Target, a DUF6455 family protein from Bosea: MFKRVQRQAGLFREMIERGCVDPGAAAKEDRGSAFAVAARLCLQCPHASACRNWLDSGVPGPAPGFCQNAAYLDHVSSISKAMIP

Starting nanobody, numbered sequentially: DVQLVESGGGLVQPGGSLRLSCAYSGSSFTVLAVDWYRQAPGKERELVAGILIGEGGAADSTNYADSVKGRFTISRDSAKNTVYLQMNSLKPEDTAVYYCNALAVVGGRLDNYWGQGTQVTVSS

Co-folded model of the target and the binder:
Amino acid sequence: MFKRVQRQAGLFREMIERGCVDPGAAAKEDRGSAFAVAARLCLQCPHASACRNWLDSGVPGPAPGFCQNAAYLDHVSSISKAMIP
Amino acid sequence: DVQLVESGGGLVQPGGSLRLSCAYSGSSFTVLAVDWYRQAPGKERELVAGILIGEGGAADSTNYADSVKGRFTISRDSAKNTVYLQMNSLKPEDTAVYYCNALAVVGGRLDNYWGQGTQVTVSS
């Protein structure tokens, strides 16, 4: 059943909203391919329950160690930081 | 912008076969998953089959509703931006409008996009 895929798409959307200040800028990297790769990793992620718990906890800081997108999320948060004086 | 167009519907006898196509086009988009839904008269729209598109030569992941398992096959042609639904051993109960839905990245957003549907009628 593909309800799981739609749920995990929602998790990705929440992670981007939380960690990426400028999704438009992130979406332009490698002509959009970097963003699509990150989305695909979340759609296939085996840690959806742990991801849901982390998002609900509200704990600040970088994505947890189980997250295959931890490096990507850190990267896209820094794109916006580089533009802030 | 992403546009989806379904085709391949028609009238077929019970036990017959049809192949539906879902062609997607537009600018600056990446399709990650495609689902087929159907809606029979007086009924709610239901999920029929789905494909999660593999990247870099990775295998696609497919799933089916129990009512069509073993009779329907979802596949894709990456070169043509098209997903297919091969429908075999068709029954009158399969009569419906069939819709495709793409889960796609467009402009920094991950959203669902729908086609307008194609009619499948299974009758003697």

All structures and binding outcomes here are computed predictions, not laboratory measurements.

## Candidate 1

Problem: How do I53Y (CDR2) with G108R and N112Y (CDR3) compare with the incumbent, the best design so far and initially the starting nanobody?

Solution: The candidate is expected to be a much weaker binder. It has no reliable pose. In the incumbent, I53 makes a backbone hydrogen bond to target R40, N112 hydrogen-bonds to target Q6, and G108 grazes the surface. Larger side chains may crowd these sites.

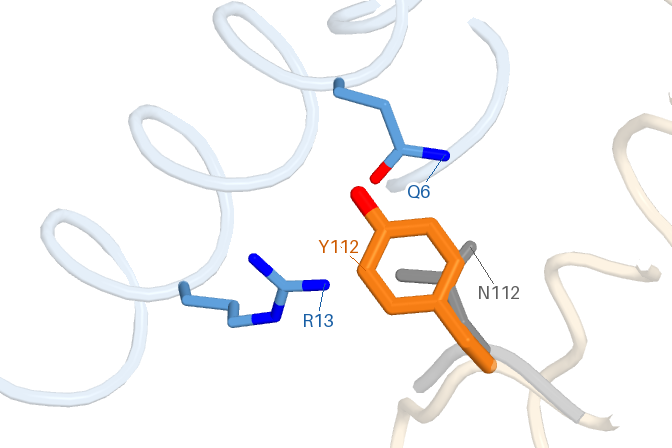
N112Y near target Q6 and R13, overlaid on the incumbent's pose, with the old side chain gray, the new orange and the target blue. Here and below, any dashes link polar atoms that lie close in one sampled model; the text counts only contacts that most of the models share.

## Candidate 2

Problem: What follows from T30I (CDR1) with N101T and L103P (CDR3)?

Solution: A much weaker binder is expected, with no dependable pose. T30 ordinarily rests on target A36 and L103 on target A9 and L43, while N101 hardly participates. Proline may remove that leucine's packing and distort the loop.

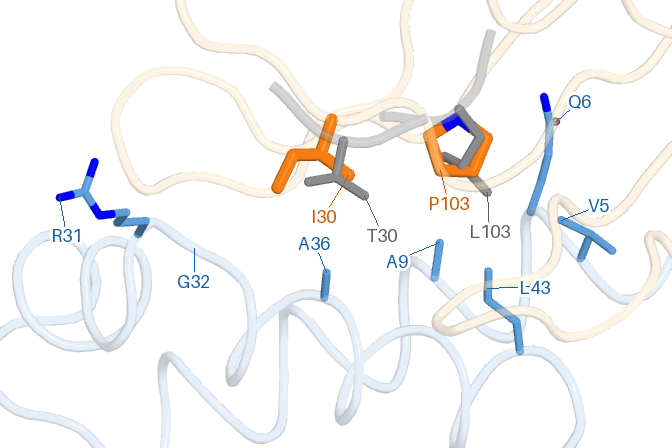
L103P and T30I near target A9, A36 and L43.

## Candidate 3

Problem: Do L32R (CDR1), I53V (CDR2) and D111E (CDR3) help?

Solution: They are expected to give a much weaker binder, whose placement is uncertain. L32 packs against target A39 and L43, a nonpolar patch that probably suits arginine poorly. The other substitutions are conservative but could contribute.

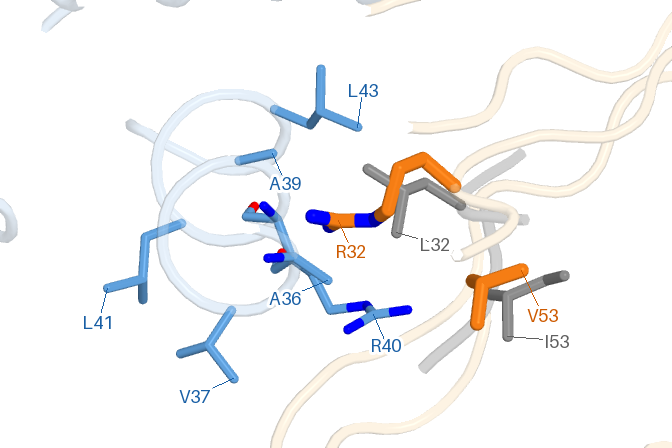
L32R and I53V near target A39, R40 and L43, overlaid on the incumbent's pose.

## Candidate 4

Problem: How does T30V (CDR1) fare with G50K (CDR2)?

Solution: This pair is expected to make a much weaker binder. No convincing pose emerges. Valine resembles the threonine lying against target A36, so the likelier difficulty is a long, charged lysine where G50 just brushes target F2.

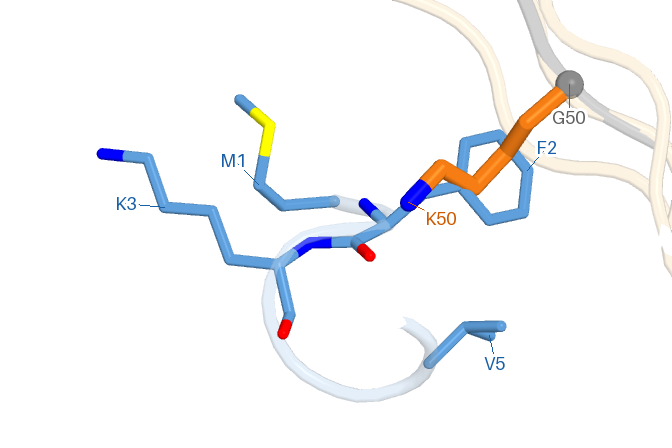
G50K near target M1, F2 and V5, overlaid on the incumbent's pose.

## Candidate 5

Problem: What do L32F (CDR1), L52Y (CDR2) and L110E (CDR3) do together?

Solution: The expected result is a much weaker binder, lacking a settled pose. L110 covers target A9 and F12, and its backbone hydrogen-bonds to target R13. Glutamate may suit that greasy surface badly, and both new rings may crowd target L43.

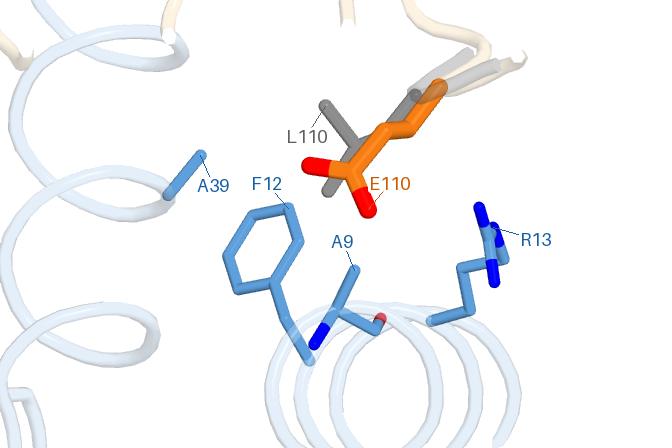
L110E near target A9, F12 and R13, overlaid on the incumbent's pose.

## Candidate 6

Problem: Are L32M (CDR1) and L52F (CDR2) improvements?

Solution: Together they are expected to yield a much weaker binder, again without a trustworthy pose. Both leucines border target L43 and both replacements are hydrophobic, suggesting that shape matters here too.

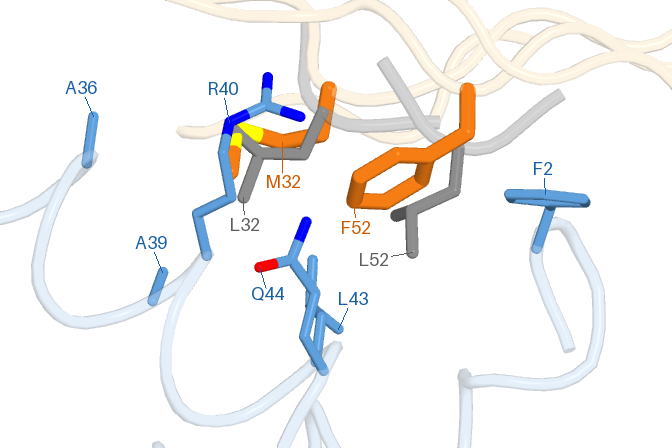
L32M and L52F near target A39, L43 and Q44.

## Candidate 7

Problem: What is the effect of T30Y (CDR1), G54F (CDR2) and R109Y (CDR3)?

Solution: The candidate is expected to be a much stronger binder and becomes the incumbent. Where T30 packed only against target A36, Y30 also covers G32 and S33 and hydrogen-bonds to the R31 backbone. F54 gains target Q44, and Y109 settles on target P23, whereas R109 only skimmed F35. The rings plausibly bury more surface, though their contributions cannot be separated.

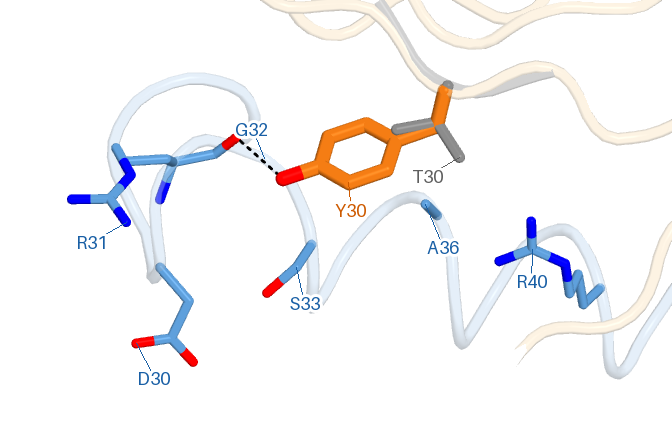
T30Y near target R31, G32, S33 and A36.

## Candidate 8

Problem: Where do A58Y (CDR2) and N112G (CDR3) lead?

Solution: They are expected to produce a stronger binder, and both carry forward. Position 58 makes no steady contact before or after, and G112 gives up the hydrogen bond to target Q6. Binder Y37, in the framework, gains one to the backbone of target M1, while binder L103 leaves target A9. These contacts do not clearly explain the gain.

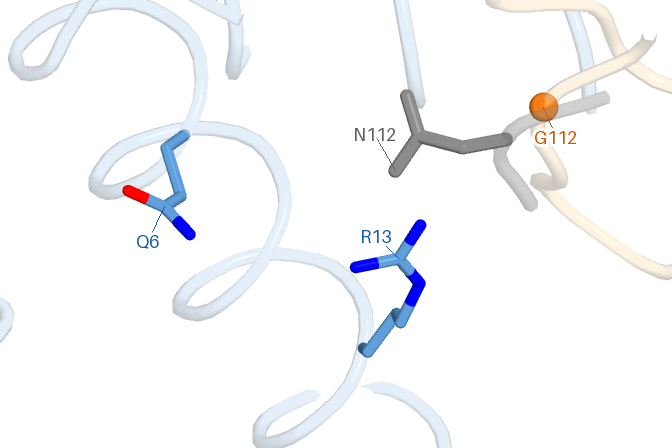
N112G near target Q6 and R13.

## Candidate 9

Problem: How do E55V (CDR2), Y109F and L110D (CDR3) perform?

Solution: A much weaker binder is expected, and no pose is credible. Valine cannot keep E55's salt bridge with target R40, and aspartate brings charge to L110's site on target A9 and F12. Either seems costlier than removing the hydroxyl from Y109.

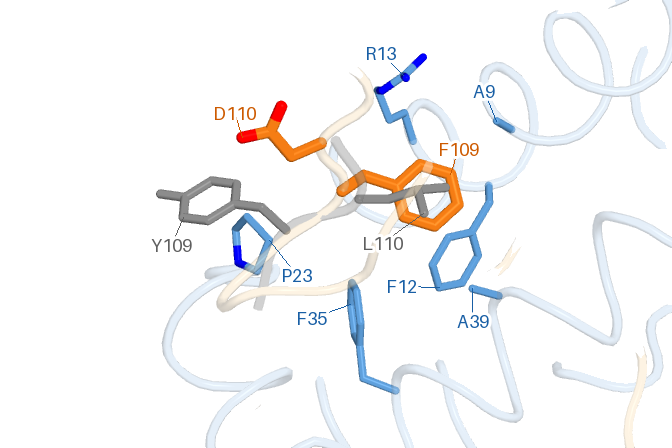
Y109F and L110D near target A9, F12 and P23.

## Candidate 10

Problem: What comes of S28F (CDR1) with F54G and E55Y (CDR2)?

Solution: This candidate is expected to be a stronger binder and replaces the incumbent. Y55 trades the salt bridge for packing across target V37, R40 and L41, plus a backbone hydrogen bond to Q44. F28 lies against target R31, which serine scarcely reached. G54 largely releases target Q44, but binder Y58 now packs there. Broader coverage seems to outweigh the lost charge pair.

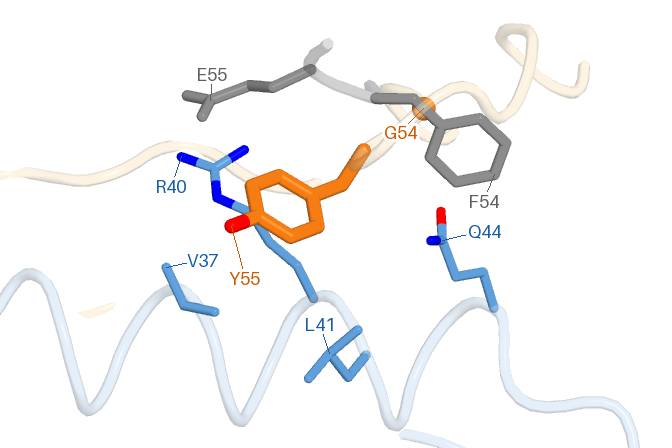
E55Y and F54G near target V37, R40, L41 and Q44.

## Candidate 11

Problem: Does anything change with Y30E (CDR1) and L103E (CDR3)?

Solution: Yes, the expectation is a much weaker binder. E30 and E103 form salt bridges with target R40 and R13, respectively. However, Y30's contacts with target R31 through A36 vanish, as does L103's packing on M1 and L43, and binder F28 leaves target R31. The charge pairs apparently cannot repay those losses.

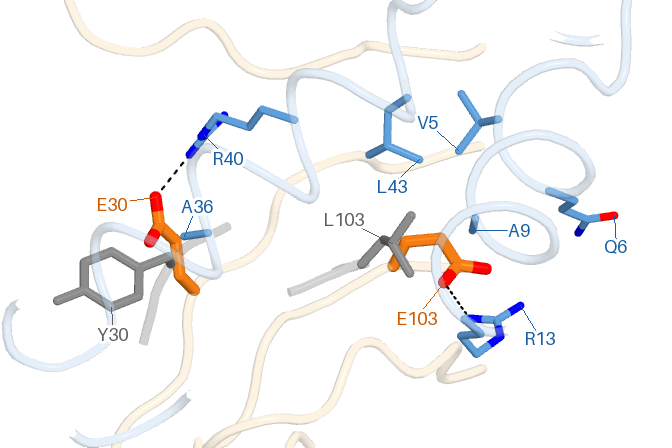
L103E and Y30E near target R13, A36, R40 and L43.

## Candidate 12

Problem: How do D35G (CDR1), G54A (CDR2) and Y109R (CDR3) compare with the incumbent?

Solution: They are expected to give a weaker binder. R109 still packs against target P23, positions 35 and 54 remain marginal, and binder A33 gains target M1. The contacts offer little explanation, although a ring may fit proline better.

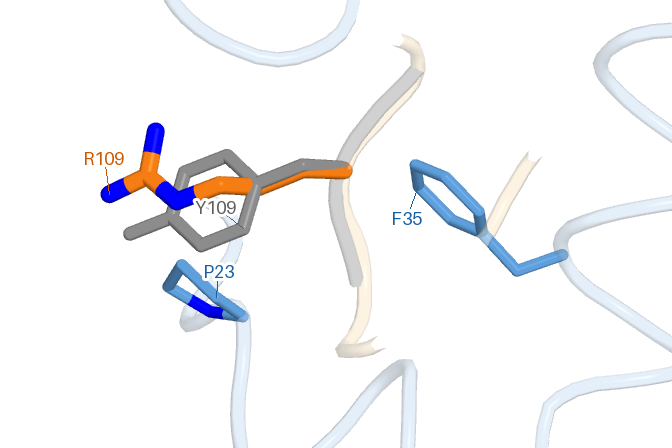
Y109R near target P23 and F35.

## Candidate 13

Problem: What happens with F28W (CDR1) and G50L (CDR2)?

Solution: The pair is expected to make a much weaker binder. W28 retains target R31, and L50 packs against target F2 and V5, where glycine barely reached F2. Yet binder Y37, L47 and L103 all lose target M1, which binder N63 picks up. Bulk at 50 may displace the target's N-terminus.

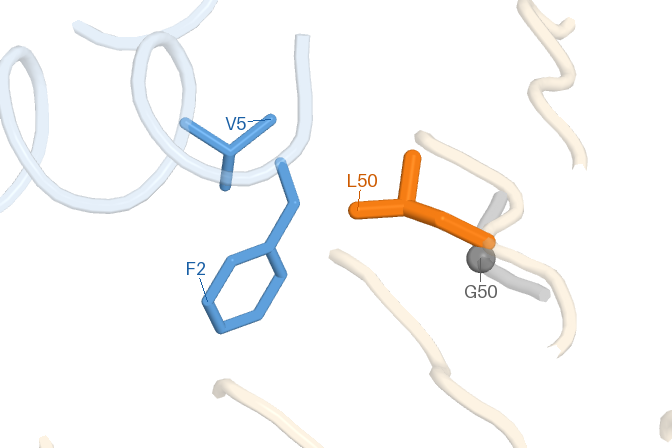
G50L near target F2 and V5.

## Candidate 14

Problem: Are L52R (CDR2) and L110F (CDR3) beneficial?

Solution: A much weaker binder is expected, with its pose unresolved. L52 now lies against target V5 and L43, where charge is probably unwelcome. Phenylalanine may also be too bulky for L110's place beside target A9 and F12.

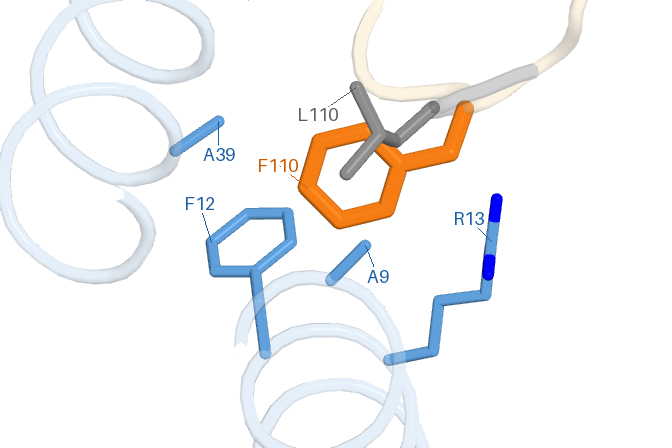
L110F near target A9, F12 and R13, overlaid on the incumbent's pose.

## Candidate 15

Problem: What results from L32W (CDR1), Y55T (CDR2) and G108M (CDR3)?

Solution: The candidate is expected to be a much weaker binder and cannot be placed reliably. Tryptophan may overfill L32's site at target A39, R40 and L43, while threonine probably cannot match Y55's reach. Methionine adds bulk near target P23.

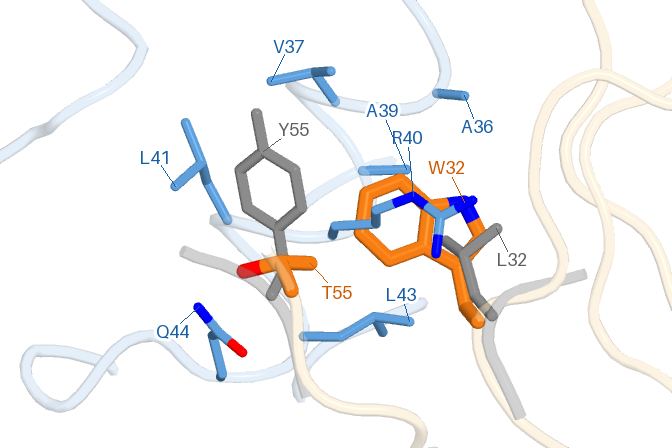
L32W and Y55T near target V37, R40 and L43, overlaid on the incumbent's pose.

## Candidate 16

Problem: How do L32I and D35Y (CDR1) fare with G108Q (CDR3)?

Solution: They are expected to yield a much weaker binder. Y35 gains packing on target F2, and Q108 on target P23 and G24, with a hydrogen bond to the G24 backbone. But I32 loses target A39, binder Y37 and L47 lose target M1, and binder Y55 loses its bond to target Q44. The additions may disturb the established fit.

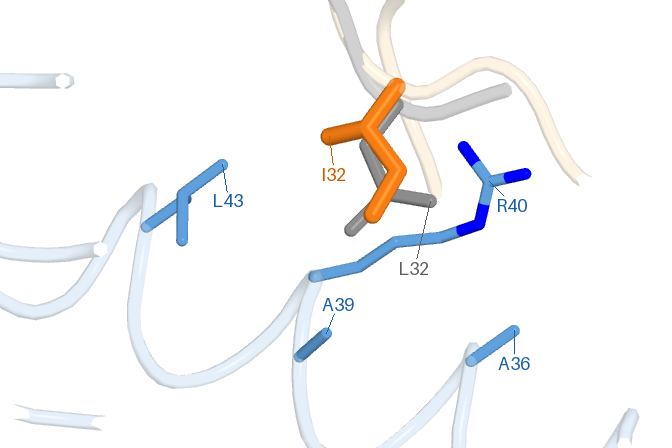
L32I near target A39, R40 and L43.

## Candidate 17

Problem: What do Y55I (CDR2) and Y109I (CDR3) bring?

Solution: The expected outcome is a much weaker binder. I109 keeps target P23, but I55 holds only target V37, losing R40, L41 and Q44. Binder L52 and I53 gain contacts with target R40, while binder Y58 loses target Q44 and binder Y37 and L47 lose M1. Isoleucine seems too small to replace Y55.

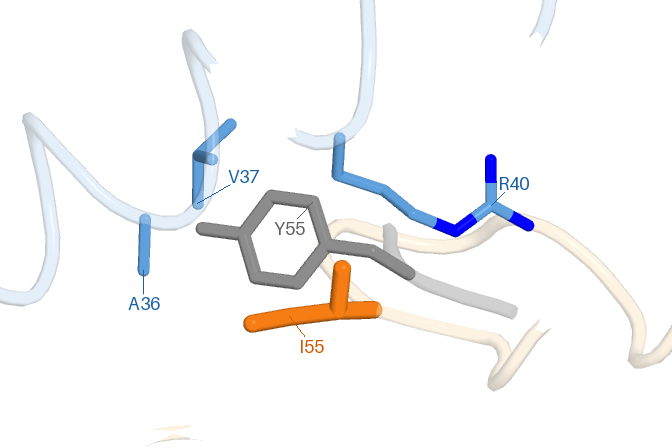
Y55I near target A36, V37 and R40, with the incumbent overlaid on the new pose.

## What the target wants

Candidate 10 is the best overall, carrying S28F, T30Y, E55Y, A58Y, R109Y and N112G. It has a confidently modelled interface and is expected to be a much stronger binder than the starting nanobody.

Final sequence: DVQLVESGGGLVQPGGSLRLSCAYSGSFFYVLAVDWYRQAPGKERELVAGILIGYGGYADSTNYADSVKGRFTISRDSAKNTVYLQMNSLKPEDTAVYYCNALAVVGGYLDGYWGQGTQVTVSS

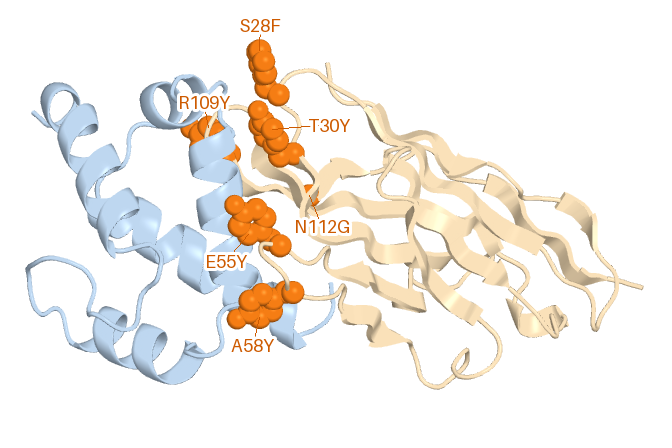
The final complex, with the target pale blue, the binder pale orange and side chains that differ from the start as orange spheres.

Substitutions were always tested in groups, so single-position preferences are inferences. The predictions favor leucines on the target's nonpolar helical surface: binder L32, L52 and L103 around target L43, and binder L110 on target A9 and F12. Around them, they favor aromatic rings: binder F28 on target R31, Y30 along R31 to A36, Y55 across V37, R40 and L41, Y58 on Q44 and Y109 on P23. Binder Y37 and L47 hold the target's N-terminus, probably helped by the room G50 leaves.

The predictions disfavor charging or reshaping those leucines, enlarging binder G50 or G108, shrinking Y55, and trading broad packing for salt bridges to the target's arginines.